Client: Which surface of the target, a 4,5-dioxygenase from Pseudomonadota, does this 66-residue minibinder cover?

Target: MTTKSFKFNTKSARPSAPPEPEVTAYHVHIYFEPGKEADAIETAKQLDERFPGAVEGIHRVGLVGPHAQKNIGMTIDADSFGEIVGWLQMNRKADLSILVHPRTGDEWRDHIDCPLWLGKPVPFNMDFFKGMEPAKPKGPSL

Starting design: MSDDWIPFIVEEDEDGNPKLPYAEEDEDGRPVQPSEPPPDDTDYLLVNVRGLTPEQIEAKLRAALR

Backbone model:
Amino acid sequence: MTTKSFKFNTKSARPSAPPEPEVTAYHVHIYFEPGKEADAIETAKQLDERFPGAVEGIHRVGLVGPHAQKNIGMTIDADSFGEIVGWLQMNRKADLSILVHPRTGDEWRDHIDCPLWLGKPVPFNMDFFKGMEPAKPKGPSL
Amino acid sequence: MSDDWIPFIVEEDEDGNPKLPYAEEDEDGRPVQPSEPPPDDTDYLLVNVRGLTPEQIEAKLRAALR
Repeated sequence: MTTKSFKFNTKSARPSAPPEPEVTAYHVHIYFEPGKEADAIETAKQLDERFPGAVEGIHRVGLVGPHAQKNIGMTIDADSFGEIVGWLQMNRKADLSILVHPRTGDEWRDHIDCPLWLGKPVPFNMDFFKGMEPAKPKGPSL
Repeated sequence: MSDDWIPFIVEEDEDGNPKLPYAEEDEDGRPVQPSEPPPDDTDYLLVNVRGLTPEQIEAKLRAALR
């Protein structure tokens, strides 16, 4: 059977697991330099106002997870991904970098394999991902 | 920031466990805009408290800590 189901765990212990996780949410990170925090916060408030129920009403501001620049992070509903990303593309304030990534429970997949950048990408602090790398198949012993 | 979006400071206790995030409060115990901005090295949660009771605010803060 070519479509045999595989049992998967969320830790990605077996890289052969099919990429079947339904993406039900995304994280959005709006990065800012000193002096630009107000622009980033206003952008986040506009998202919350324009897309009620699709944007979480709590935004985390600071340096969290793998992010190497101060940012405001929020969760958005996947059903509104296209509307929100389209609005950000048209209304992004100058020089703000924005990361959109899925929330699948696999940090490496979400940030390293599946990032969507608006503007200039911001390099991650790769130490965060230590021990989270996907397994690499070994070549034949010869 | 004279609107309903209030910063709540994120801190850990001495054991590294997250504490309940906190904000400055008025005389009635309601969160208000801080008298000075959060320190640059401090994470905070920016929470819209409009129309929320103190119990609803606490529940949101606890959910955000997991």

Consultant: It covers an exposed strand and the neighbouring helix. The binder's second strand pairs with that strand, its Tyr44, Leu46 and Asn48 making backbone hydrogen bonds to target Val61, His59 and Gly57. Binder Leu45, Val47, Lys60 and Ala64 gather around target Ile58, while binder Trp5 lies between the target's strand and helix. All structures and binding effects here are computed rather than measured, and may be mistaken.

Client: What does Asn48Ser do in the binder's second strand?

Consultant: It is predicted to be neutral. Serine only grazes target Gly57, losing the backbone hydrogen bond, but binder Lys60 gains a bond to that glycine's backbone, which may compensate. The starting design stays.

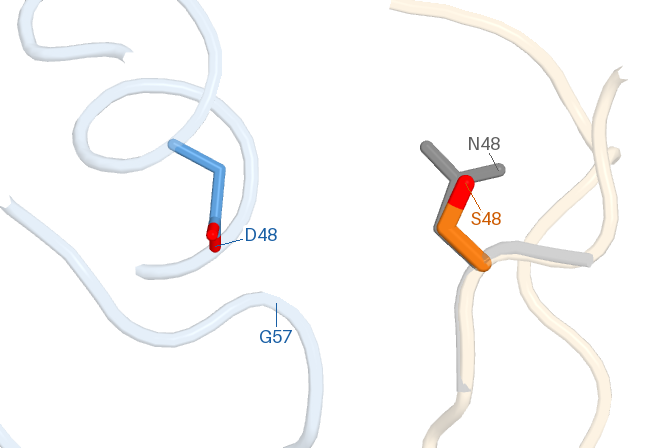
Asn48Ser is shown with the old side chain in gray, the new one in orange, and target Asp48 and Gly57 in blue. Dashes in these pictures mark polar contacts in a single prediction; the description keeps to bonds found in a majority of the models.

Client: And Leu46Asn, in the middle of that strand?

Consultant: Computed binding goes down sharply, so leucine stays. It rests against target Ile41 while its backbone bonds to target His59. With asparagine, the binder has no reliable placement, perhaps because a polar amide suits this greasy spot poorly.

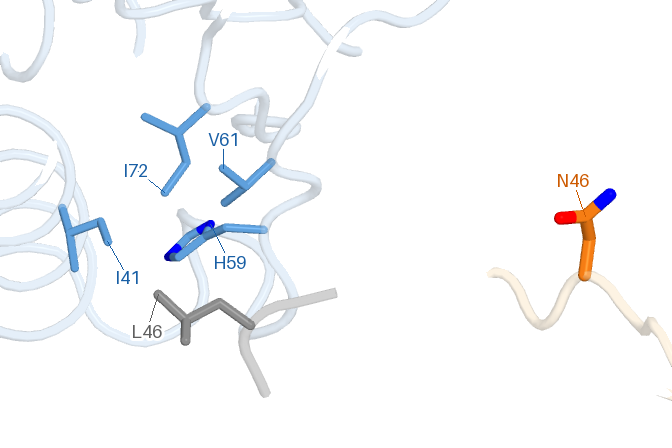
Leu46Asn is overlaid on the earlier pose, with target Ile41, His59, Val61 and Ile72.

Client: How about Leu46Ser?

Consultant: This mutant comes out far behind in the prediction and is dropped. No dependable pose emerges. Small, polar serine probably cannot replace leucine's hydrophobic contact with target Ile41.

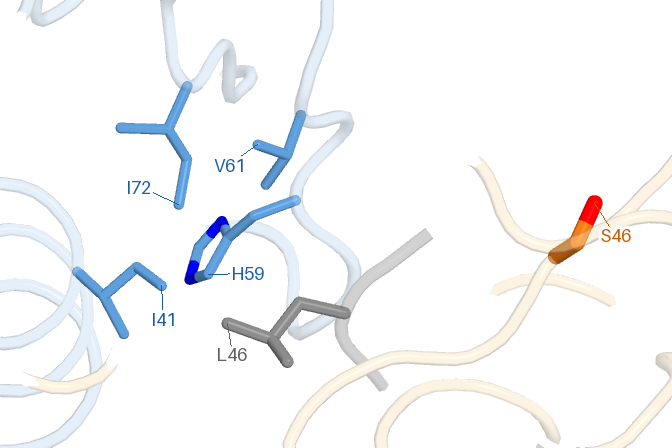
Leu46Ser is overlaid on the earlier pose, near target Ile41, His59, Val61 and Ile72.

Client: What about Pro39Gln, in a binder loop?

Consultant: It is predicted to be harmless, but is not kept. Neither residue holds a steady contact with the target, and binder Ala64 loses its contact with target Ile58 at no apparent cost.

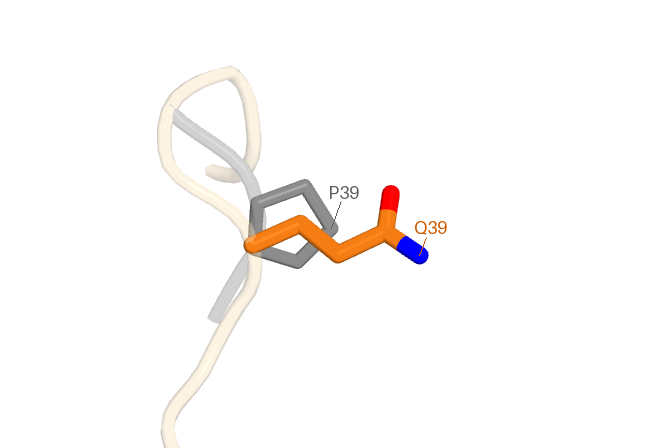
Pro39Gln is shown with no target residue close enough to draw.

Client: What happens with Leu46Glu?

Consultant: It is predicted to be very harmful, and the starting design remains the best design so far. The binder cannot be placed with confidence. Putting a charge where leucine met target Ile41 probably strips water from the carboxylate without offering it a partner.

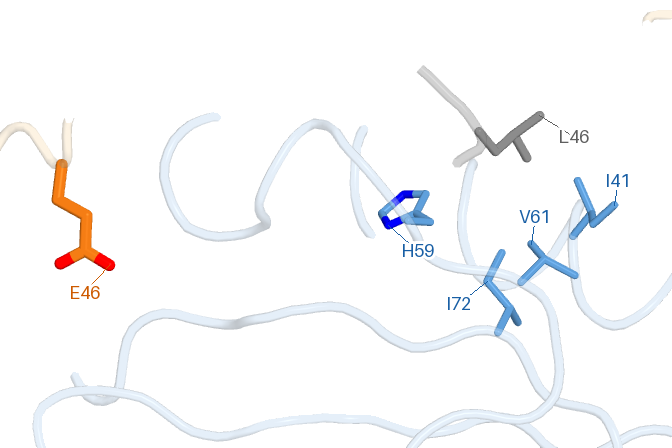
Leu46Glu is overlaid on the earlier pose, beside target Ile41, His59, Val61 and Ile72.

Client: How do Lys19Leu, Asp43Ser and Leu45Phe fare together?

Consultant: They come out ahead in the prediction, making this the best design so far. Binder loop position 19 has no steady target contact either way. Ser43 hydrogen-bonds to target Arg60, giving up aspartate's salt bridge there and its contacts with target Gly62 and Leu63. Phe45, like leucine, lies against target Ile58 and Arg60. Its broad ring may cover them better, but no single mutation can take the credit.

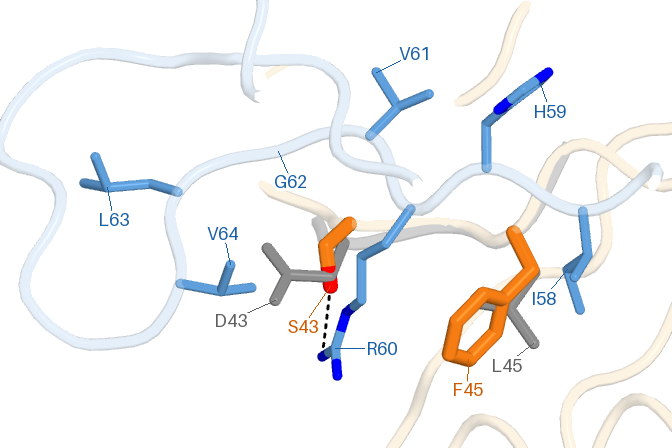
Asp43Ser and Leu45Phe are shown along target residues Ile58 to Val64.

Client: From there, what do Asp40Asn, Phe45Leu and Val47Ser do?

Consultant: Computed binding goes down steeply, and the set is discarded. Binder Asp40 had a backbone hydrogen bond to target Lys70, and binder Phe45 and Val47 both met target Ile58. The mutant has no trustworthy pose. Thinner hydrophobic cover for that isoleucine is a plausible cause, though the effects cannot be separated.

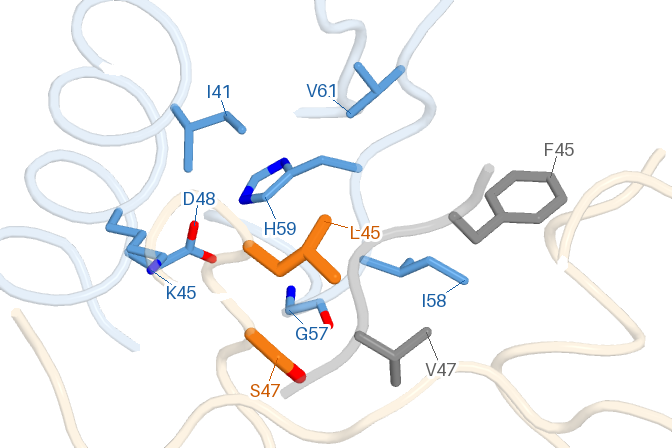
Phe45Leu and Val47Ser are overlaid on the earlier pose, with target residues including Gly57, Ile58 and His59.

Client: And Ser43Leu with Lys60Arg and Leu61Gly in the binder's helix?

Consultant: The combination is predicted to be strongly deleterious and is not kept. Leu43 leans on target Arg60 and Gly62 but lacks serine's hydrogen bond. The binder's new arginine still meets target Ile58, without lysine's bond to the backbone of target Glu56. Gly61 loses a faint contact with target Ile58, and binder Asp3 loses its salt bridge to target Lys45. Flexible glycine may also loosen the helix, but the blame cannot be assigned.

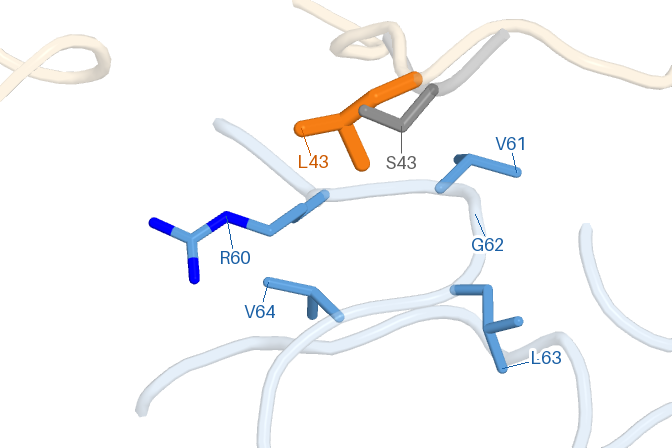
Ser43Leu is shown beside target residues Arg60 to Val64.

Client: What does Leu61Ile do alone?

Consultant: Computed binding holds level, so leucine stays. Both side chains merely brush target Ile58. Binder Val10 gains contact with target Arg60, while the salt bridge to target Lys45 disappears.

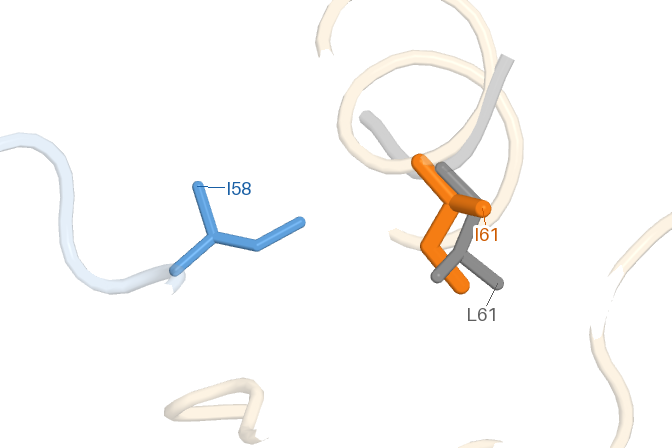
Leu61Ile is shown with target Ile58.

Client: How about Val47Phe, on the pairing strand?

Consultant: It is predicted to be neutral and is not adopted. The ring meets target Ile58 as valine does, so a larger hydrophobic group seems tolerated. However, binder Trp5 and Asn48 lose their contacts with target Gly57, and binder Asp3 loses its salt bridge.

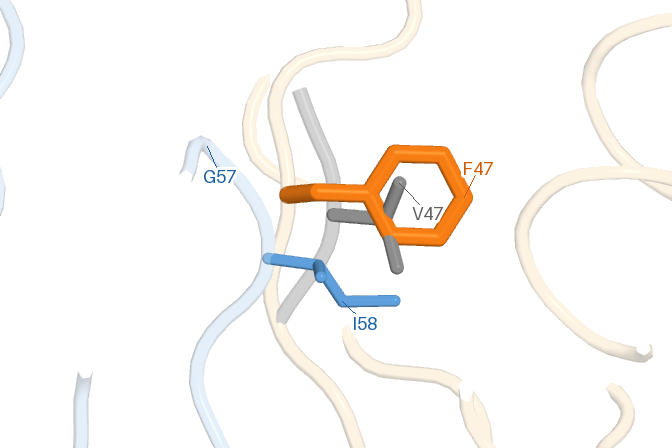
Val47Phe is shown with target Gly57 and Ile58.

Client: And Val10Ile, in a binder loop?

Consultant: Computed binding goes up, and this becomes the best design so far. Valine hardly reaches target Arg60, whereas isoleucine, one carbon larger, settles against it. Arginine's long side chain offers surface for nonpolar contact, which probably explains the gain, even though binder Ser43 loses its hydrogen bond to that residue.

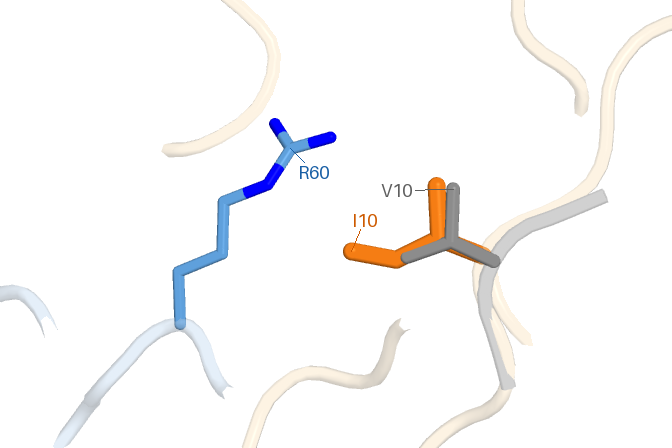
Val10Ile is shown with target Arg60.

Client: What comes of Arg30Asn, Pro39Asp and Phe45Tyr?

Consultant: They come out even in the prediction, and none is carried forward. Binder loop positions 30 and 39 make no lasting target contact before or after. Tyr45 keeps the ring against target Ile58 and Arg60 and adds a hydrogen bond to that arginine, with no net gain for the set.

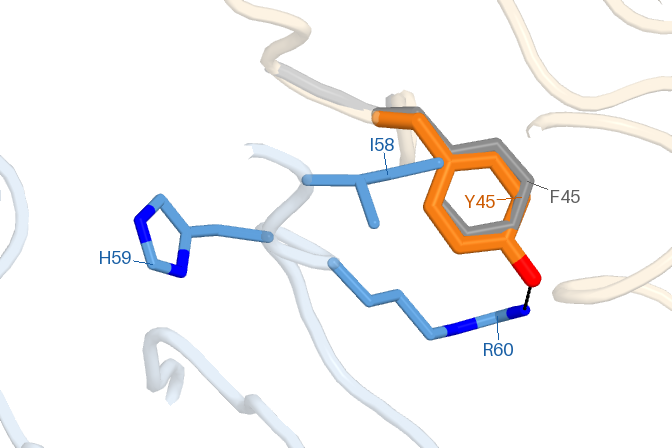
Phe45Tyr is shown with target Ile58, His59 and Arg60.

Client: What about Asn48Gln?

Consultant: It is predicted to be harmless, with no gain, so asparagine stays. Glutamine preserves the backbone bond to target Gly57 and also rests against it. With serine tolerated too, this side chain seems to matter little.

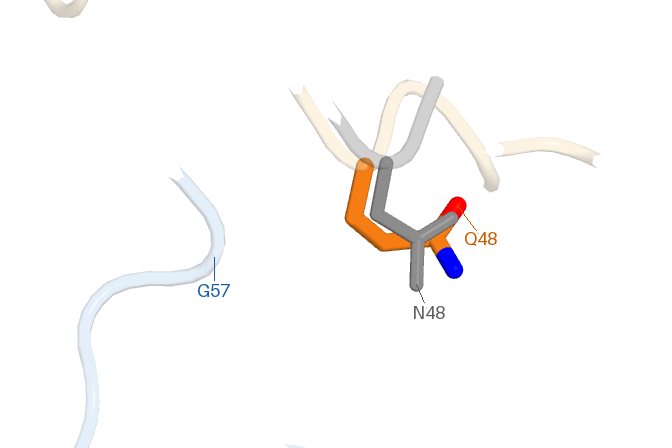
Asn48Gln is shown with target Gly57.

Client: And Phe45Tyr by itself?

Consultant: Computed binding is essentially unchanged, and phenylalanine stays. Either ring covers target Ile58 and Arg60. This time the extra hydrogen bond is absent, and binder Asp3 loses its salt bridge. The hydroxyl appears to add nothing dependable.

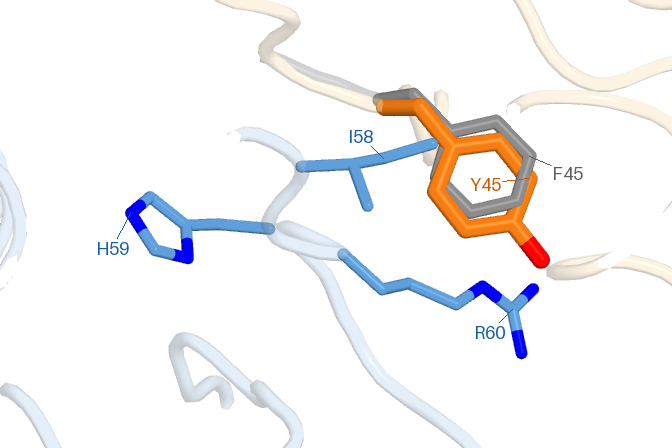
Phe45Tyr is shown beside target Ile58, His59 and Arg60.

Client: How does Lys60Glu fare in the binder's helix?

Consultant: It is predicted to be beneficial and joins the best design so far. Lysine bonded to the backbone of target Glu56, while glutamate just skims target Ile58. Binder Leu46 trades target Ile41 for Val61, binder Asn48 nestles against target Gly57, and binder Asp3 and Trp5 lose hold of target Lys45. These contacts do not clearly explain the gain.

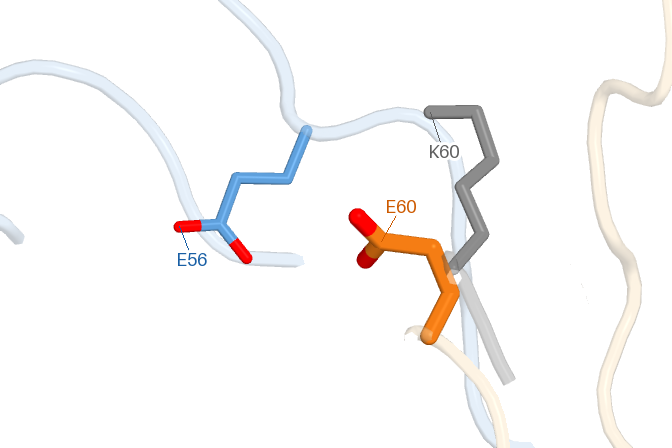
Lys60Glu is shown with target Glu56.

Client: What do Thr42Ile, Phe45Met and Ala64Ile do together?

Consultant: The mutant falls far behind in the prediction and is dropped. The pose shifts, and Met45 meets target His59 instead of Ile58 and Arg60. Binder position 42 swaps a light touch on target Val61 for a backbone bond to target Arg60, which binder Pro39 also gains. Position 64 loses its slight contact with target Ile58. Binder Ile10 leaves target Arg60, and binder Trp5 slides from target Gly57 and His59 to Lys45 and Ile58. Losing the ring may contribute, but that change is not isolated.

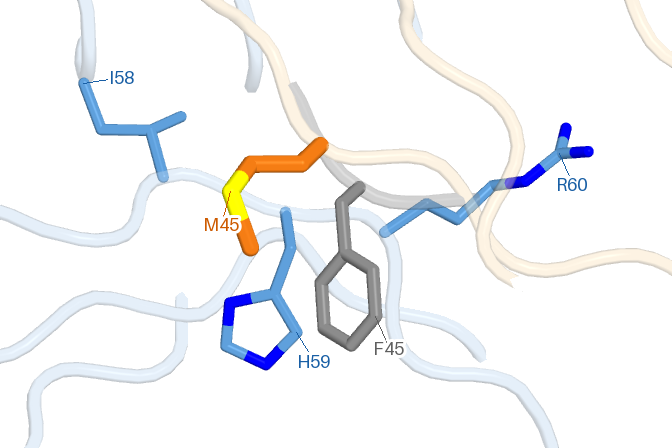
Phe45Met is shown with target Ile58, His59 and Arg60.

Client: And Leu46Ala?

Consultant: It is predicted to be severely harmful, so leucine remains. Leucine touches target Val61 and bonds through its backbone to target His59, while the mutant finds no convincing pose. Alanine is nonpolar and has the same backbone groups, so side-chain bulk probably matters too.

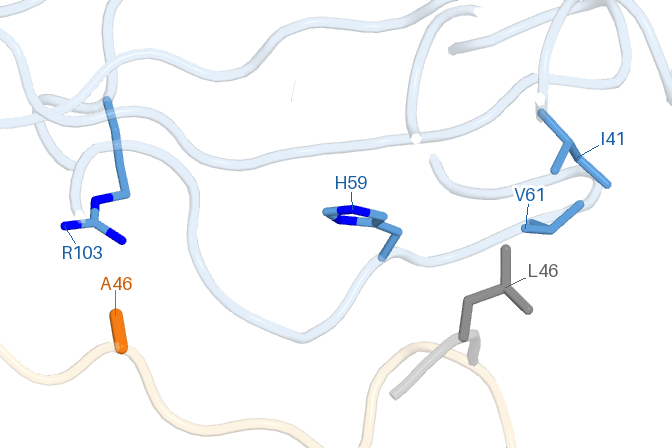
Leu46Ala is overlaid on the earlier pose, with target Ile41, His59, Val61 and Arg103.

Client: Which design is best overall?

Consultant: The one carrying Val10Ile, Lys19Leu, Asp43Ser, Leu45Phe and Lys60Glu, which comes out far ahead of the start in the prediction.

Final design: MSDDWIPFIIEEDEDGNPLLPYAEEDEDGRPVQPSEPPPDDTSYFLVNVRGLTPEQIEAELRAALR

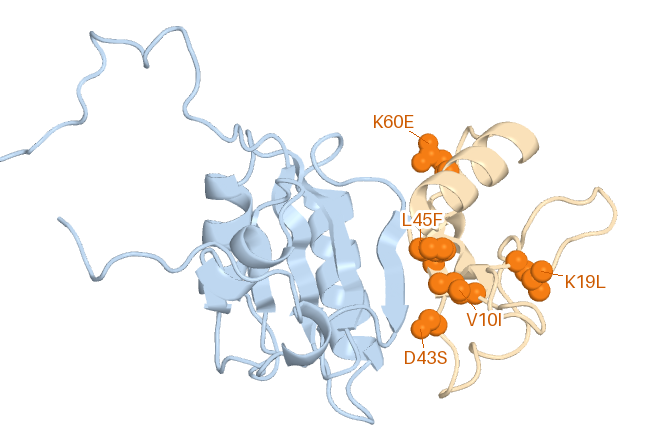
The final complex is shown with the target in pale blue, the binder in pale orange, and side chains that differ from the start as orange spheres.

Client: So what does this target want from a binder?

Consultant: The predictions favor a strand paired with target Gly57, His59 and Val61, with hydrophobic side chains on both faces. Binder position 46 shows the clearest preference, for leucine over small, polar or charged replacements. Around target Ile58 and Arg60, the favored designs have an aromatic ring at binder position 45, a hydrophobic residue at 47 and isoleucine at 10. Position 48 is more forgiving.

Binder Trp5 against target Asp48, Gly57 and His59, binder Tyr44 bonded to target Glu37, and binder Asp40 bonded to target Lys70 complete the modelled interface, though none is varied alone.

The predictions argue against combinations that thin the cover on target Ile58, and possibly against glycine in the helix. They favor preserving nonpolar contact over any particular salt bridge, since the final design does without those to target Lys45 and Arg60.